A nanobody against a DUF3291 domain-containing protein from Bacteroidota

The binder covers a patch of the target made up of a short stretch of helix, the loop and strand that follow it, the N-terminus, and a loop from much later in the chain.

Target sequence: MIISTTELRVKDLLQLPLFFRLSKASVEQARRAPGNLQVSVRGTLLSGMTLTAWKDEASMMAYRNSGAHAEAMRNLKKVTRRYRTIWYEADGIPNWKEARQKLLQKPFREF

Starting nanobody: QVQLQESGGGLVQPGGSLRLSCAASGTTISTNSMGWYRQAPGKERELVASITNDGRTHYAESVEGRFTISRDNVKNTLYLQMNSLKPEDTAMYYCRDFNTNSWGQGTQVTVSS

Co-folded model of the target and the binder:
Amino acid sequence: MIISTTELRVKDLLQLPLFFRLSKASVEQARRAPGNLQVSVRGTLLSGMTLTAWKDEASMMAYRNSGAHAEAMRNLKKVTRRYRTIWYEADGIPNWKEARQKLLQKPFREF
Amino acid sequence: QVQLQESGGGLVQPGGSLRLSCAASGTTISTNSMGWYRQAPGKERELVASITNDGRTHYAESVEGRFTISRDNVKNTLYLQMNSLKPEDTAMYYCRDFNTNSWGQGTQVTVSS
């Protein structure tokens, strides 16, 4: 299976309504997407982490490249101060501690 | 130690129904993402149904509308209700816990006249 983990910080309070709308739509898309095995989110007002699990890479890429998620990525600079993401093959769905350890291998992209 | 035990397989005629069970111990399935796989002779193991930790379900196109995944959190048991069975559904069926990466031993389903 494929695990995708993202950590991000909202640009500022002015962008929070748009950020929330894009994030909610992306999460809802992931939950309905063919081949999705889990969607988990955590965070504070300005910070968030998302974990998605997928049966294969094709399922994850179909989600990432379409719909609300594609729209969110087109708006990344506008609503996001920094973000990082990793995806990898795994035999089981990690807990948040394990997911964060994998994510620490990636530098933040700043905007 | 996680253990998954499948049961409820057997021989059934085309158009018939079966309900598979997967009794879990050493894990709490209500908080885990779970799935049913099948493997026919000479074919790769395929995911046919899954249920997320928050109760959302997904199905392979070949079984959509005929199979239903569910769970009983009191009994810690996962189910697969299989209706309108076809010869193509003949396979060994496996339960999986995605969070612990655990598998059951499988139960045979045979659909033939």

Numbering is sequential along each chain and follows no antibody scheme. All structures and outcomes described here are computed predictions, assessed at the interface, and none is measured.

At the start, the binder's CDR1 lies against target strand residues Leu37 and Gln38. CDR2 meets Arg31 in the helix, Asn36 in the loop and Gln38, while CDR3 reaches Met1, Leu37 and the Asp91–Ile93 loop. Each mutant is built on and compared with the baseline, the best design up to that point.

(1) Arg96→Phe changes a CDR3 residue that hydrogen-bonds to the backbone of target Asp91. The mutant is likely to bind far less avidly than the baseline, and the model cannot place it reliably. A phenyl ring has no hydrogen-bond donor and lacks the positive charge that may suit the neighbourhood of an aspartate.

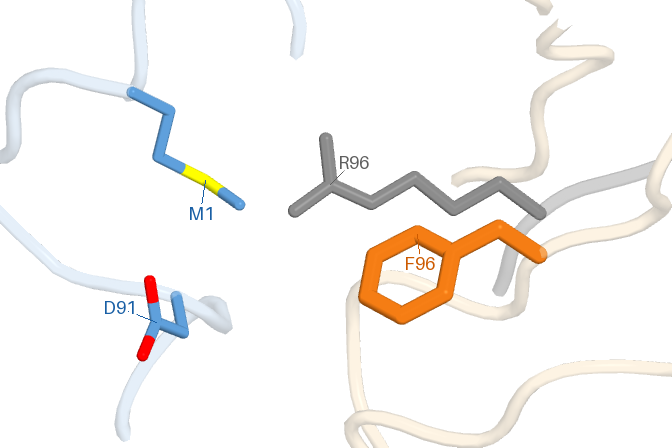
Arg96→Phe beside target Met1 and Asp91, with the old side chain gray, the new one orange and target residues blue. Here and below, any dashes link polar atoms that lie close in one sampled model; a bond that most other predictions lack is treated as absent in the text.

(2) Thr52→Met and Asp54→Glu both lie in CDR2, where Thr52 grazes target Asn36, Leu37 and Gln38, and Asp54 forms a salt bridge with target Arg31. With this pair, the binder is expected to bind much less tightly. No dependable pose emerges. Glutamate preserves the charge, so crowding by methionine is plausible, but the effects are not separated.

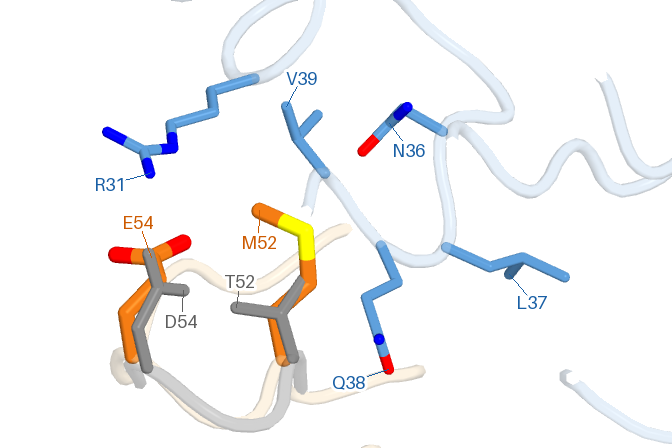
Thr52→Met and Asp54→Glu with target Arg31 and Asn36 to Val39.

(3) Asn53→Leu alters a CDR2 residue resting against target Gln38. It is combined with Phe98→Tyr in CDR3, where the ring sits against target Met1, Leu37 and Ile93 and the main chain hydrogen-bonds to that of Ile93. Predicted affinity is far lower than the baseline's, and the binding mode is uncertain. Either a greasy side chain beside glutamine or a hydroxyl among nonpolar residues could be responsible.

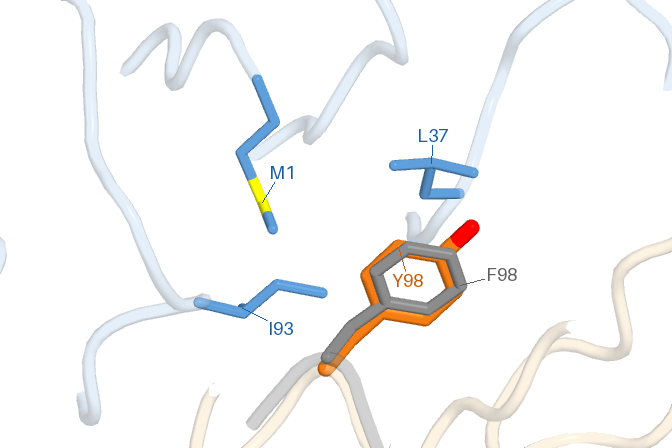
Phe98→Tyr, overlaid on the baseline pose, with target Met1, Leu37 and Ile93.

(4) Arg56→Phe replaces a CDR2 arginine that lies against target Arg31. Predicted binding improves, and this mutant becomes the baseline. Phe56 contacts both Arg31 and Arg32 of the target helix. The mutation probably relieves repulsion between like charges while offering a flat aromatic face, a good partner for arginine side chains.

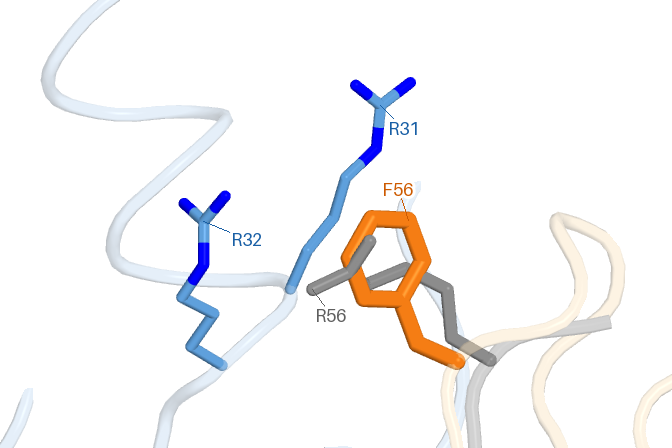
Arg56→Phe with target Arg31 and Arg32.

(5) Asn53→Lys lengthens the binder side chain that leans on target Gln38 and gives it a charge. This variant probably binds far less avidly than the baseline, and its position on the target is unresolved. A compact, neutral residue may fit against this strand better than a long, charged one.

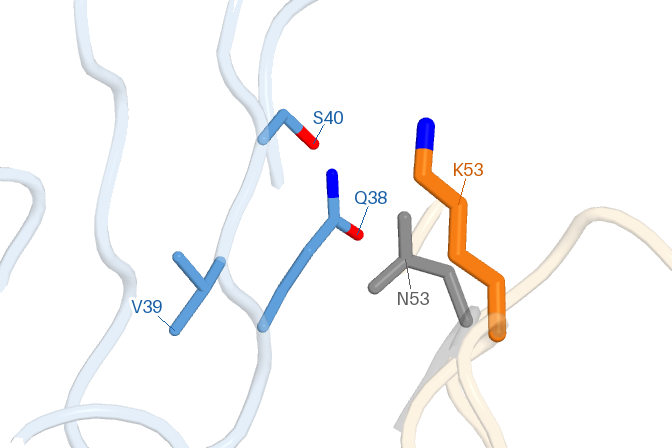
Asn53→Lys, overlaid on the baseline pose, with target Gln38, Val39 and Ser40.

(6) Arg96→Tyr exchanges the binder's donor to the target Asp91 backbone for a phenol. Much weaker binding is expected. Tyr96 still hydrogen-bonds to that backbone, but binder His58 loses its bond to the backbone of target Arg31. A donor alone is evidently insufficient, and arginine's charge or reach may help seat the whole binder.

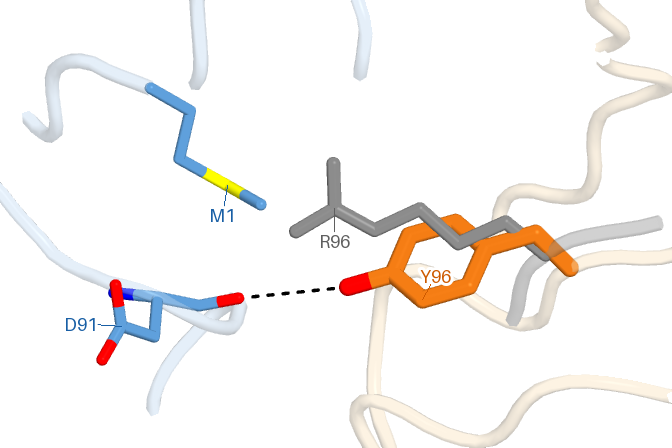
Arg96→Tyr with target Met1 and Asp91.

(7) Asp54→Gln neutralizes the salt-bridge partner of target Arg31, and Phe98→Val shrinks the side chain that meets target Met1, Leu37 and Ile93. Computed affinity falls far below the baseline's, with no trustworthy pose. Valine could leave the hydrophobic patch underfilled, although the lost charge cannot be assessed separately here.

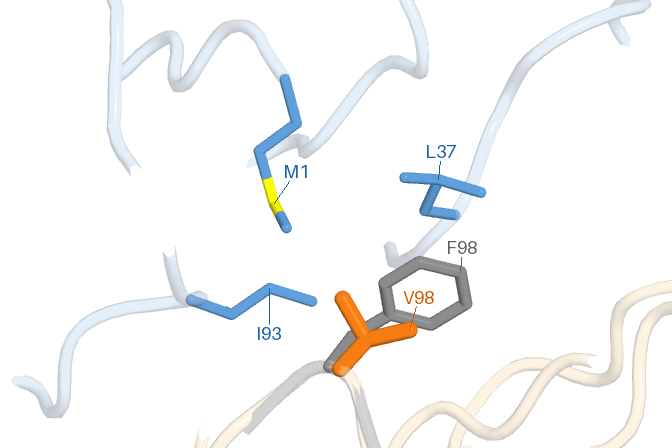
Phe98→Val, overlaid on the baseline pose, with target Met1, Leu37 and Ile93.

(8) Ser33→Asp affects the CDR1 serine that hydrogen-bonds to target Gln38 and the Leu37 backbone. The prediction is for sharply worsened binding, without a well-defined complex. Aspartate is larger, normally cannot donate a hydrogen bond as the hydroxyl does, and would be costly to bury against the strand.

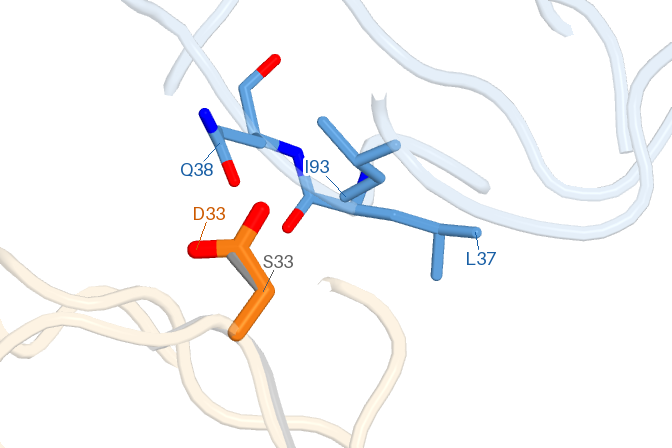
Ser33→Asp, overlaid on the baseline pose, with target Leu37, Gln38 and Ile93.

(9) Phe56→Tyr adds a hydroxyl to the ring lying on target Arg31 and Arg32, while Arg96→Pro removes the side chain bonded to the target Asp91 backbone. The mutant is likely to bind much less avidly, and it cannot be docked with confidence. Earlier losses at binder position 96 make proline the stronger suspect, but Tyr56 is not tested alone.

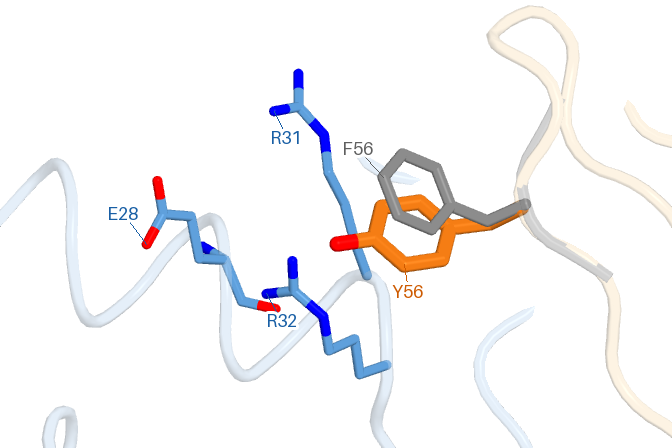
Phe56→Tyr, overlaid on the baseline pose, with target Glu28, Arg31 and Arg32.

(10) Phe56→Arg restores the original residue opposite target Arg31 and Arg32. It comes with His58→Tyr, at a CDR2 histidine that hydrogen-bonds to the target Arg31 backbone and touches Arg32 and Asn36. The binder is expected to bind far less tightly. Arg56 lies against Arg31 and bonds to its backbone, but brings like charges together. Tyr58 rests on target Pro34 and Gly35 without histidine's hydrogen bond, so both mutations may contribute.

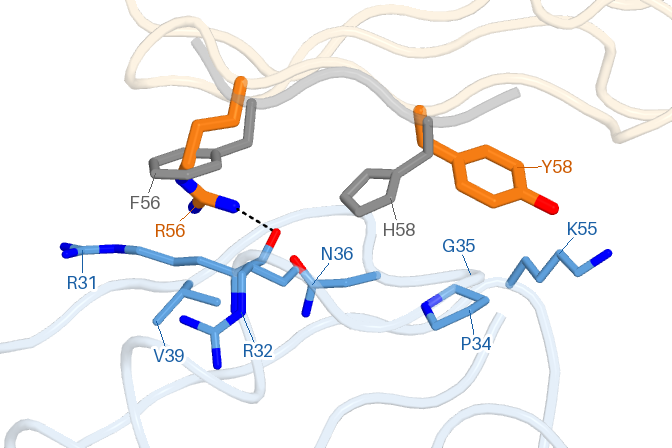
Phe56→Arg and His58→Tyr with target Arg31, Arg32, Pro34, Gly35 and Asn36.

(11) Ser33→Met and Asn99→Val replace CDR1 and CDR3 residues that both hydrogen-bond to target Gln38, with Ser33 also bonding to the Leu37 backbone. Predicted affinity is much lower than the baseline's, and no reliable arrangement is found. Neither new side chain is a good partner for the glutamine amide, which may leave it unsatisfied.

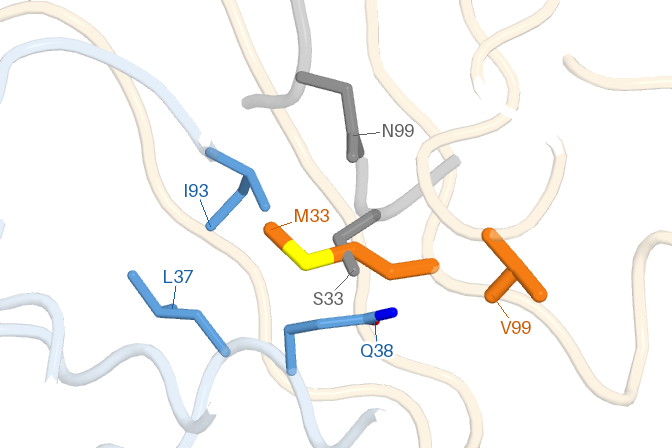
Ser33→Met and Asn99→Val with target Leu37, Gln38 and Ile93.

(12) His58→Phe changes the ring that bonds to the target Arg31 backbone and contacts Arg32 and Asn36, and Arg96→Pro changes the partner of the target Asp91 backbone. Modelled binding worsens greatly, leaving the pose in doubt. Side-chain hydrogen bonds become impossible at two separate parts of the site, and either loss might suffice.

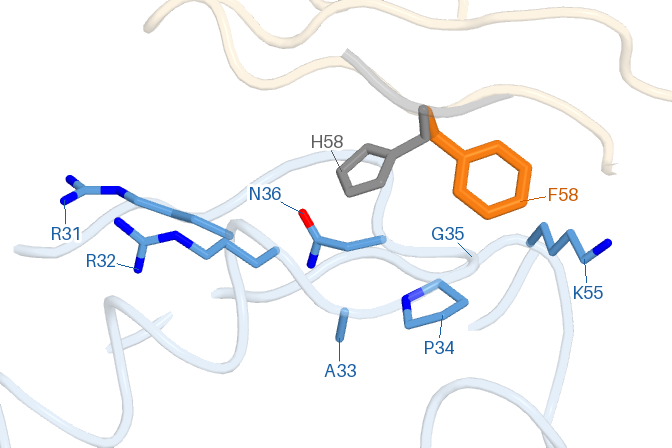
His58→Phe, overlaid on the baseline pose, with target Arg31 to Asn36 and Lys55.

(13) His58→Ile puts an aliphatic residue where histidine meets target Arg31, Arg32 and Asn36. Phe98→Gln puts a polar one where phenylalanine meets target Met1, Leu37 and Ile93. Far less avid binding is likely, and the model settles on no clear orientation. Each mutation appears mismatched to its surroundings, though their shares are unknown.

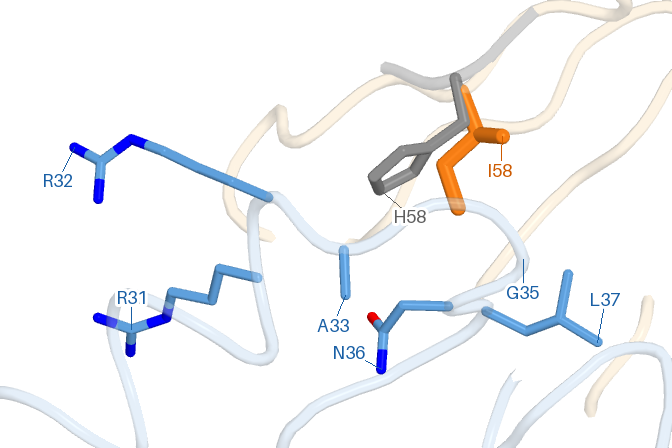
His58→Ile, overlaid on the baseline pose, with target Arg31, Arg32, Ala33 and Asn36.

(14) Phe98→Tyr, now alone, adds a hydroxyl to the ring held against target Met1, Leu37 and Ile93. With it, the binder is expected to bind much less tightly, and its placement is unreliable. The patch seems to offer too little room, or no polar partner, for the extra oxygen. This mutation could also account for the result of mutant 3.

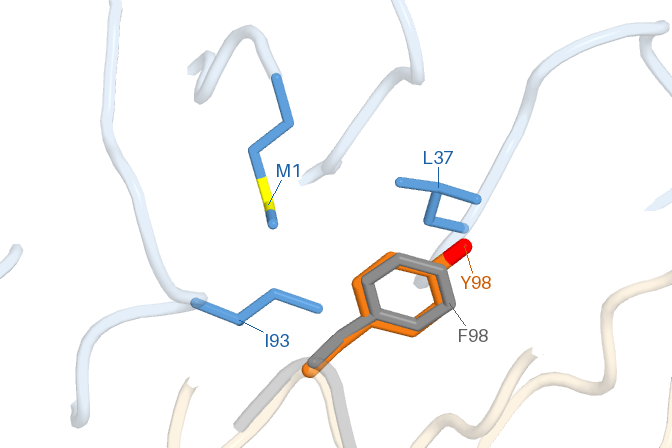
Phe98→Tyr, overlaid on the baseline pose, with target Met1, Leu37 and Ile93.

(15) Asp54→Gly deletes the side chain that forms the salt bridge with target Arg31. Predicted affinity is similar to that of the baseline, which is retained. Gly54 makes no persistent contact with the target. The bridge therefore seems to contribute little overall, perhaps because water competes for both charges, and this points toward Val98 in mutant 7.

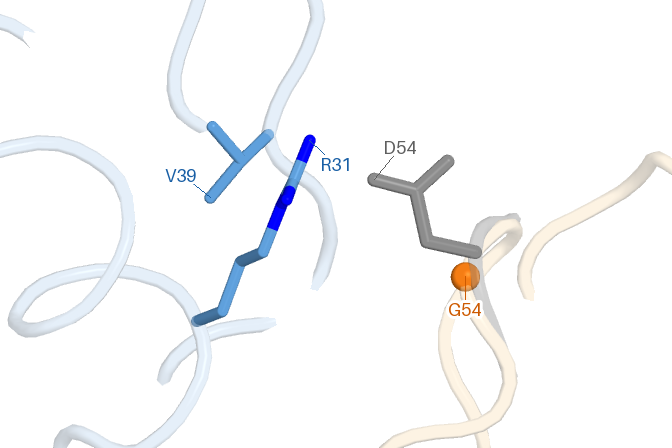
Asp54→Gly with target Arg31 and Val39.

(16) Asp54→Glu extends the acid paired with target Arg31, and Asn101→Ser shortens a CDR3 residue resting on target Asp91. Computed binding improves, and both mutations pass into the baseline. Glu54 keeps the salt bridge, while Ser101 hydrogen-bonds to the backbone of target Asp91 and Gly92. The small hydroxyl side chain may fit this loop more closely, but neither mutation is isolated, so the gain belongs to the pair.

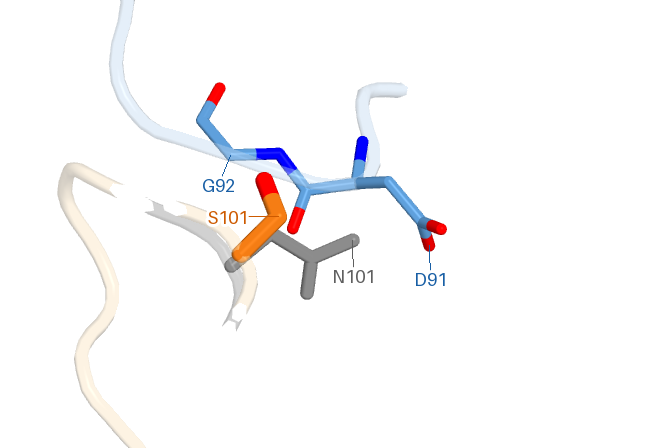
Asn101→Ser with target Asp91 and Gly92.

(17) Thr52→Tyr enlarges a CDR2 residue that now sits against target Leu37 and Gln38. The variant is likely to bind far less avidly than the baseline, and no convincing complex forms in the model. Together with the methionine of mutant 2, this suggests there is little space between the binder and the strand.

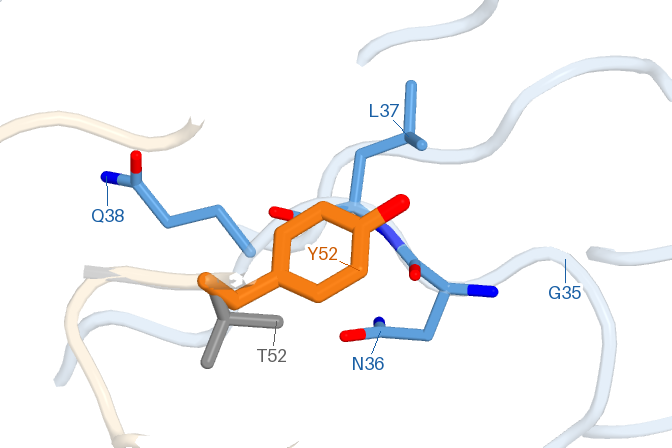
Thr52→Tyr, overlaid on the baseline pose, with target Gly35 to Gln38.

(18) Arg96→Glu reverses the charge of the residue bonded to the target Asp91 backbone. Binding is expected to be much weaker. The binder adopts a different pose, in which Glu96 forms a salt bridge with target Lys55. Glutamate cannot donate the original hydrogen bond and may be repelled by Asp91, and the new ion pair apparently does not compensate.

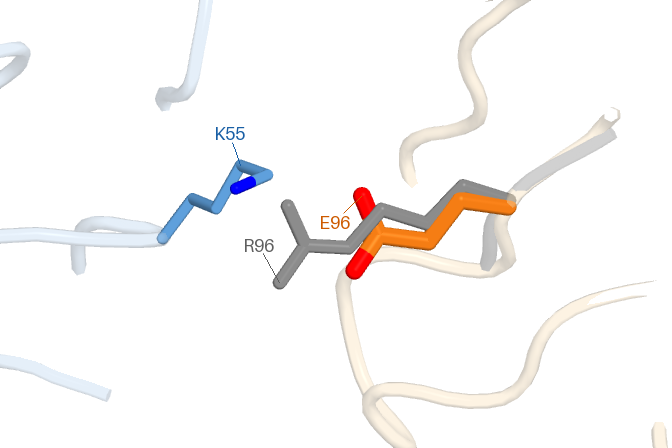
Arg96→Glu with target Lys55, the baseline binder being overlaid on the mutant's pose.

(19) Ser33→Glu places a long acid where serine bonds to target Gln38 and the Leu37 backbone. Predicted affinity is far below the baseline's, and the binding geometry is undetermined. As with aspartate and methionine, the likely problem is a larger side chain that cannot reproduce the hydroxyl's short-range bonds.

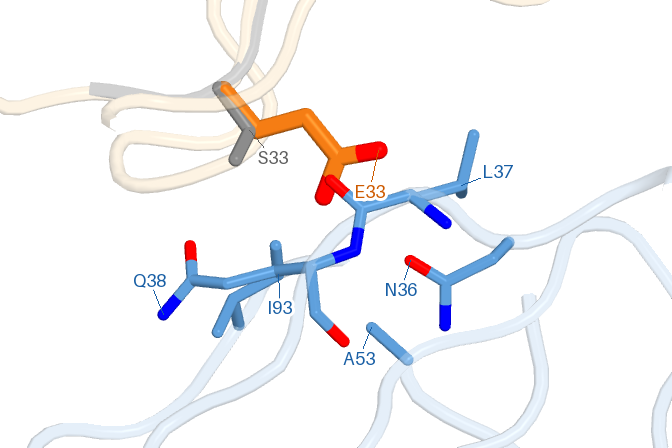
Ser33→Glu, overlaid on the baseline pose, with target Asn36, Leu37, Gln38 and Ile93.

The best design is mutant 16, which carries Asp54→Glu, Arg56→Phe and Asn101→Ser. It is predicted to bind far better than the starting nanobody, and its interface is modelled with confidence.

Final nanobody: QVQLQESGGGLVQPGGSLRLSCAASGTTISTNSMGWYRQAPGKERELVASITNEGFTHYAESVEGRFTISRDNVKNTLYLQMNSLKPEDTAMYYCRDFNTSSWGQGTQVTVSS

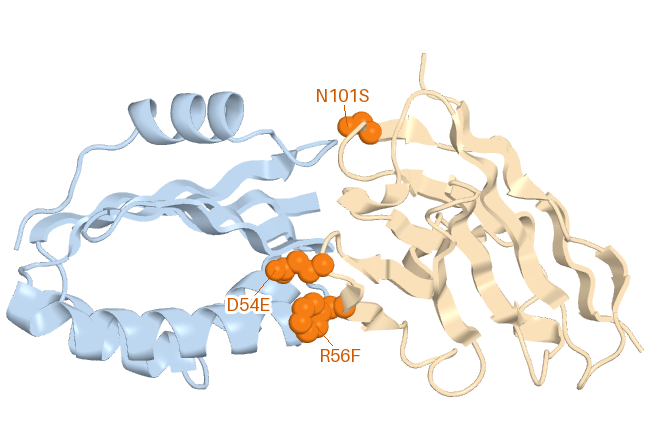
The final complex, with the target pale blue, the binder pale orange and side chains that differ from the start as orange spheres.

Along the target's Leu37–Gln38 strand, the predictions favor compact polar residues: binder Ser33 and Asn99 for hydrogen bonds, and Thr52 and Asn53 for close packing. The target's Met1, Leu37 and Ile93 patch is best served by phenylalanine at binder position 98, whose main chain also pairs with Ile93. At the target's Asp91–Gly92 loop, they favor binder Arg96 bonding to the backbone, with Ser101 alongside, although serine is tested only together with Glu54.

Opposite target Arg31, the predictions prefer a neutral aromatic ring at binder position 56. They also support keeping His58, which in the final model bonds to the backbone of target Arg31, Ala33 and Asn36, though it is never mutated alone. An acid at binder position 54 pairs with Arg31 but appears optional. The features to avoid in the binder are larger or charged side chains at 33 and 53, bulk at 52, a positive charge at 56, an aromatic or acidic replacement for Arg96, and even one added hydroxyl on the ring of Phe98.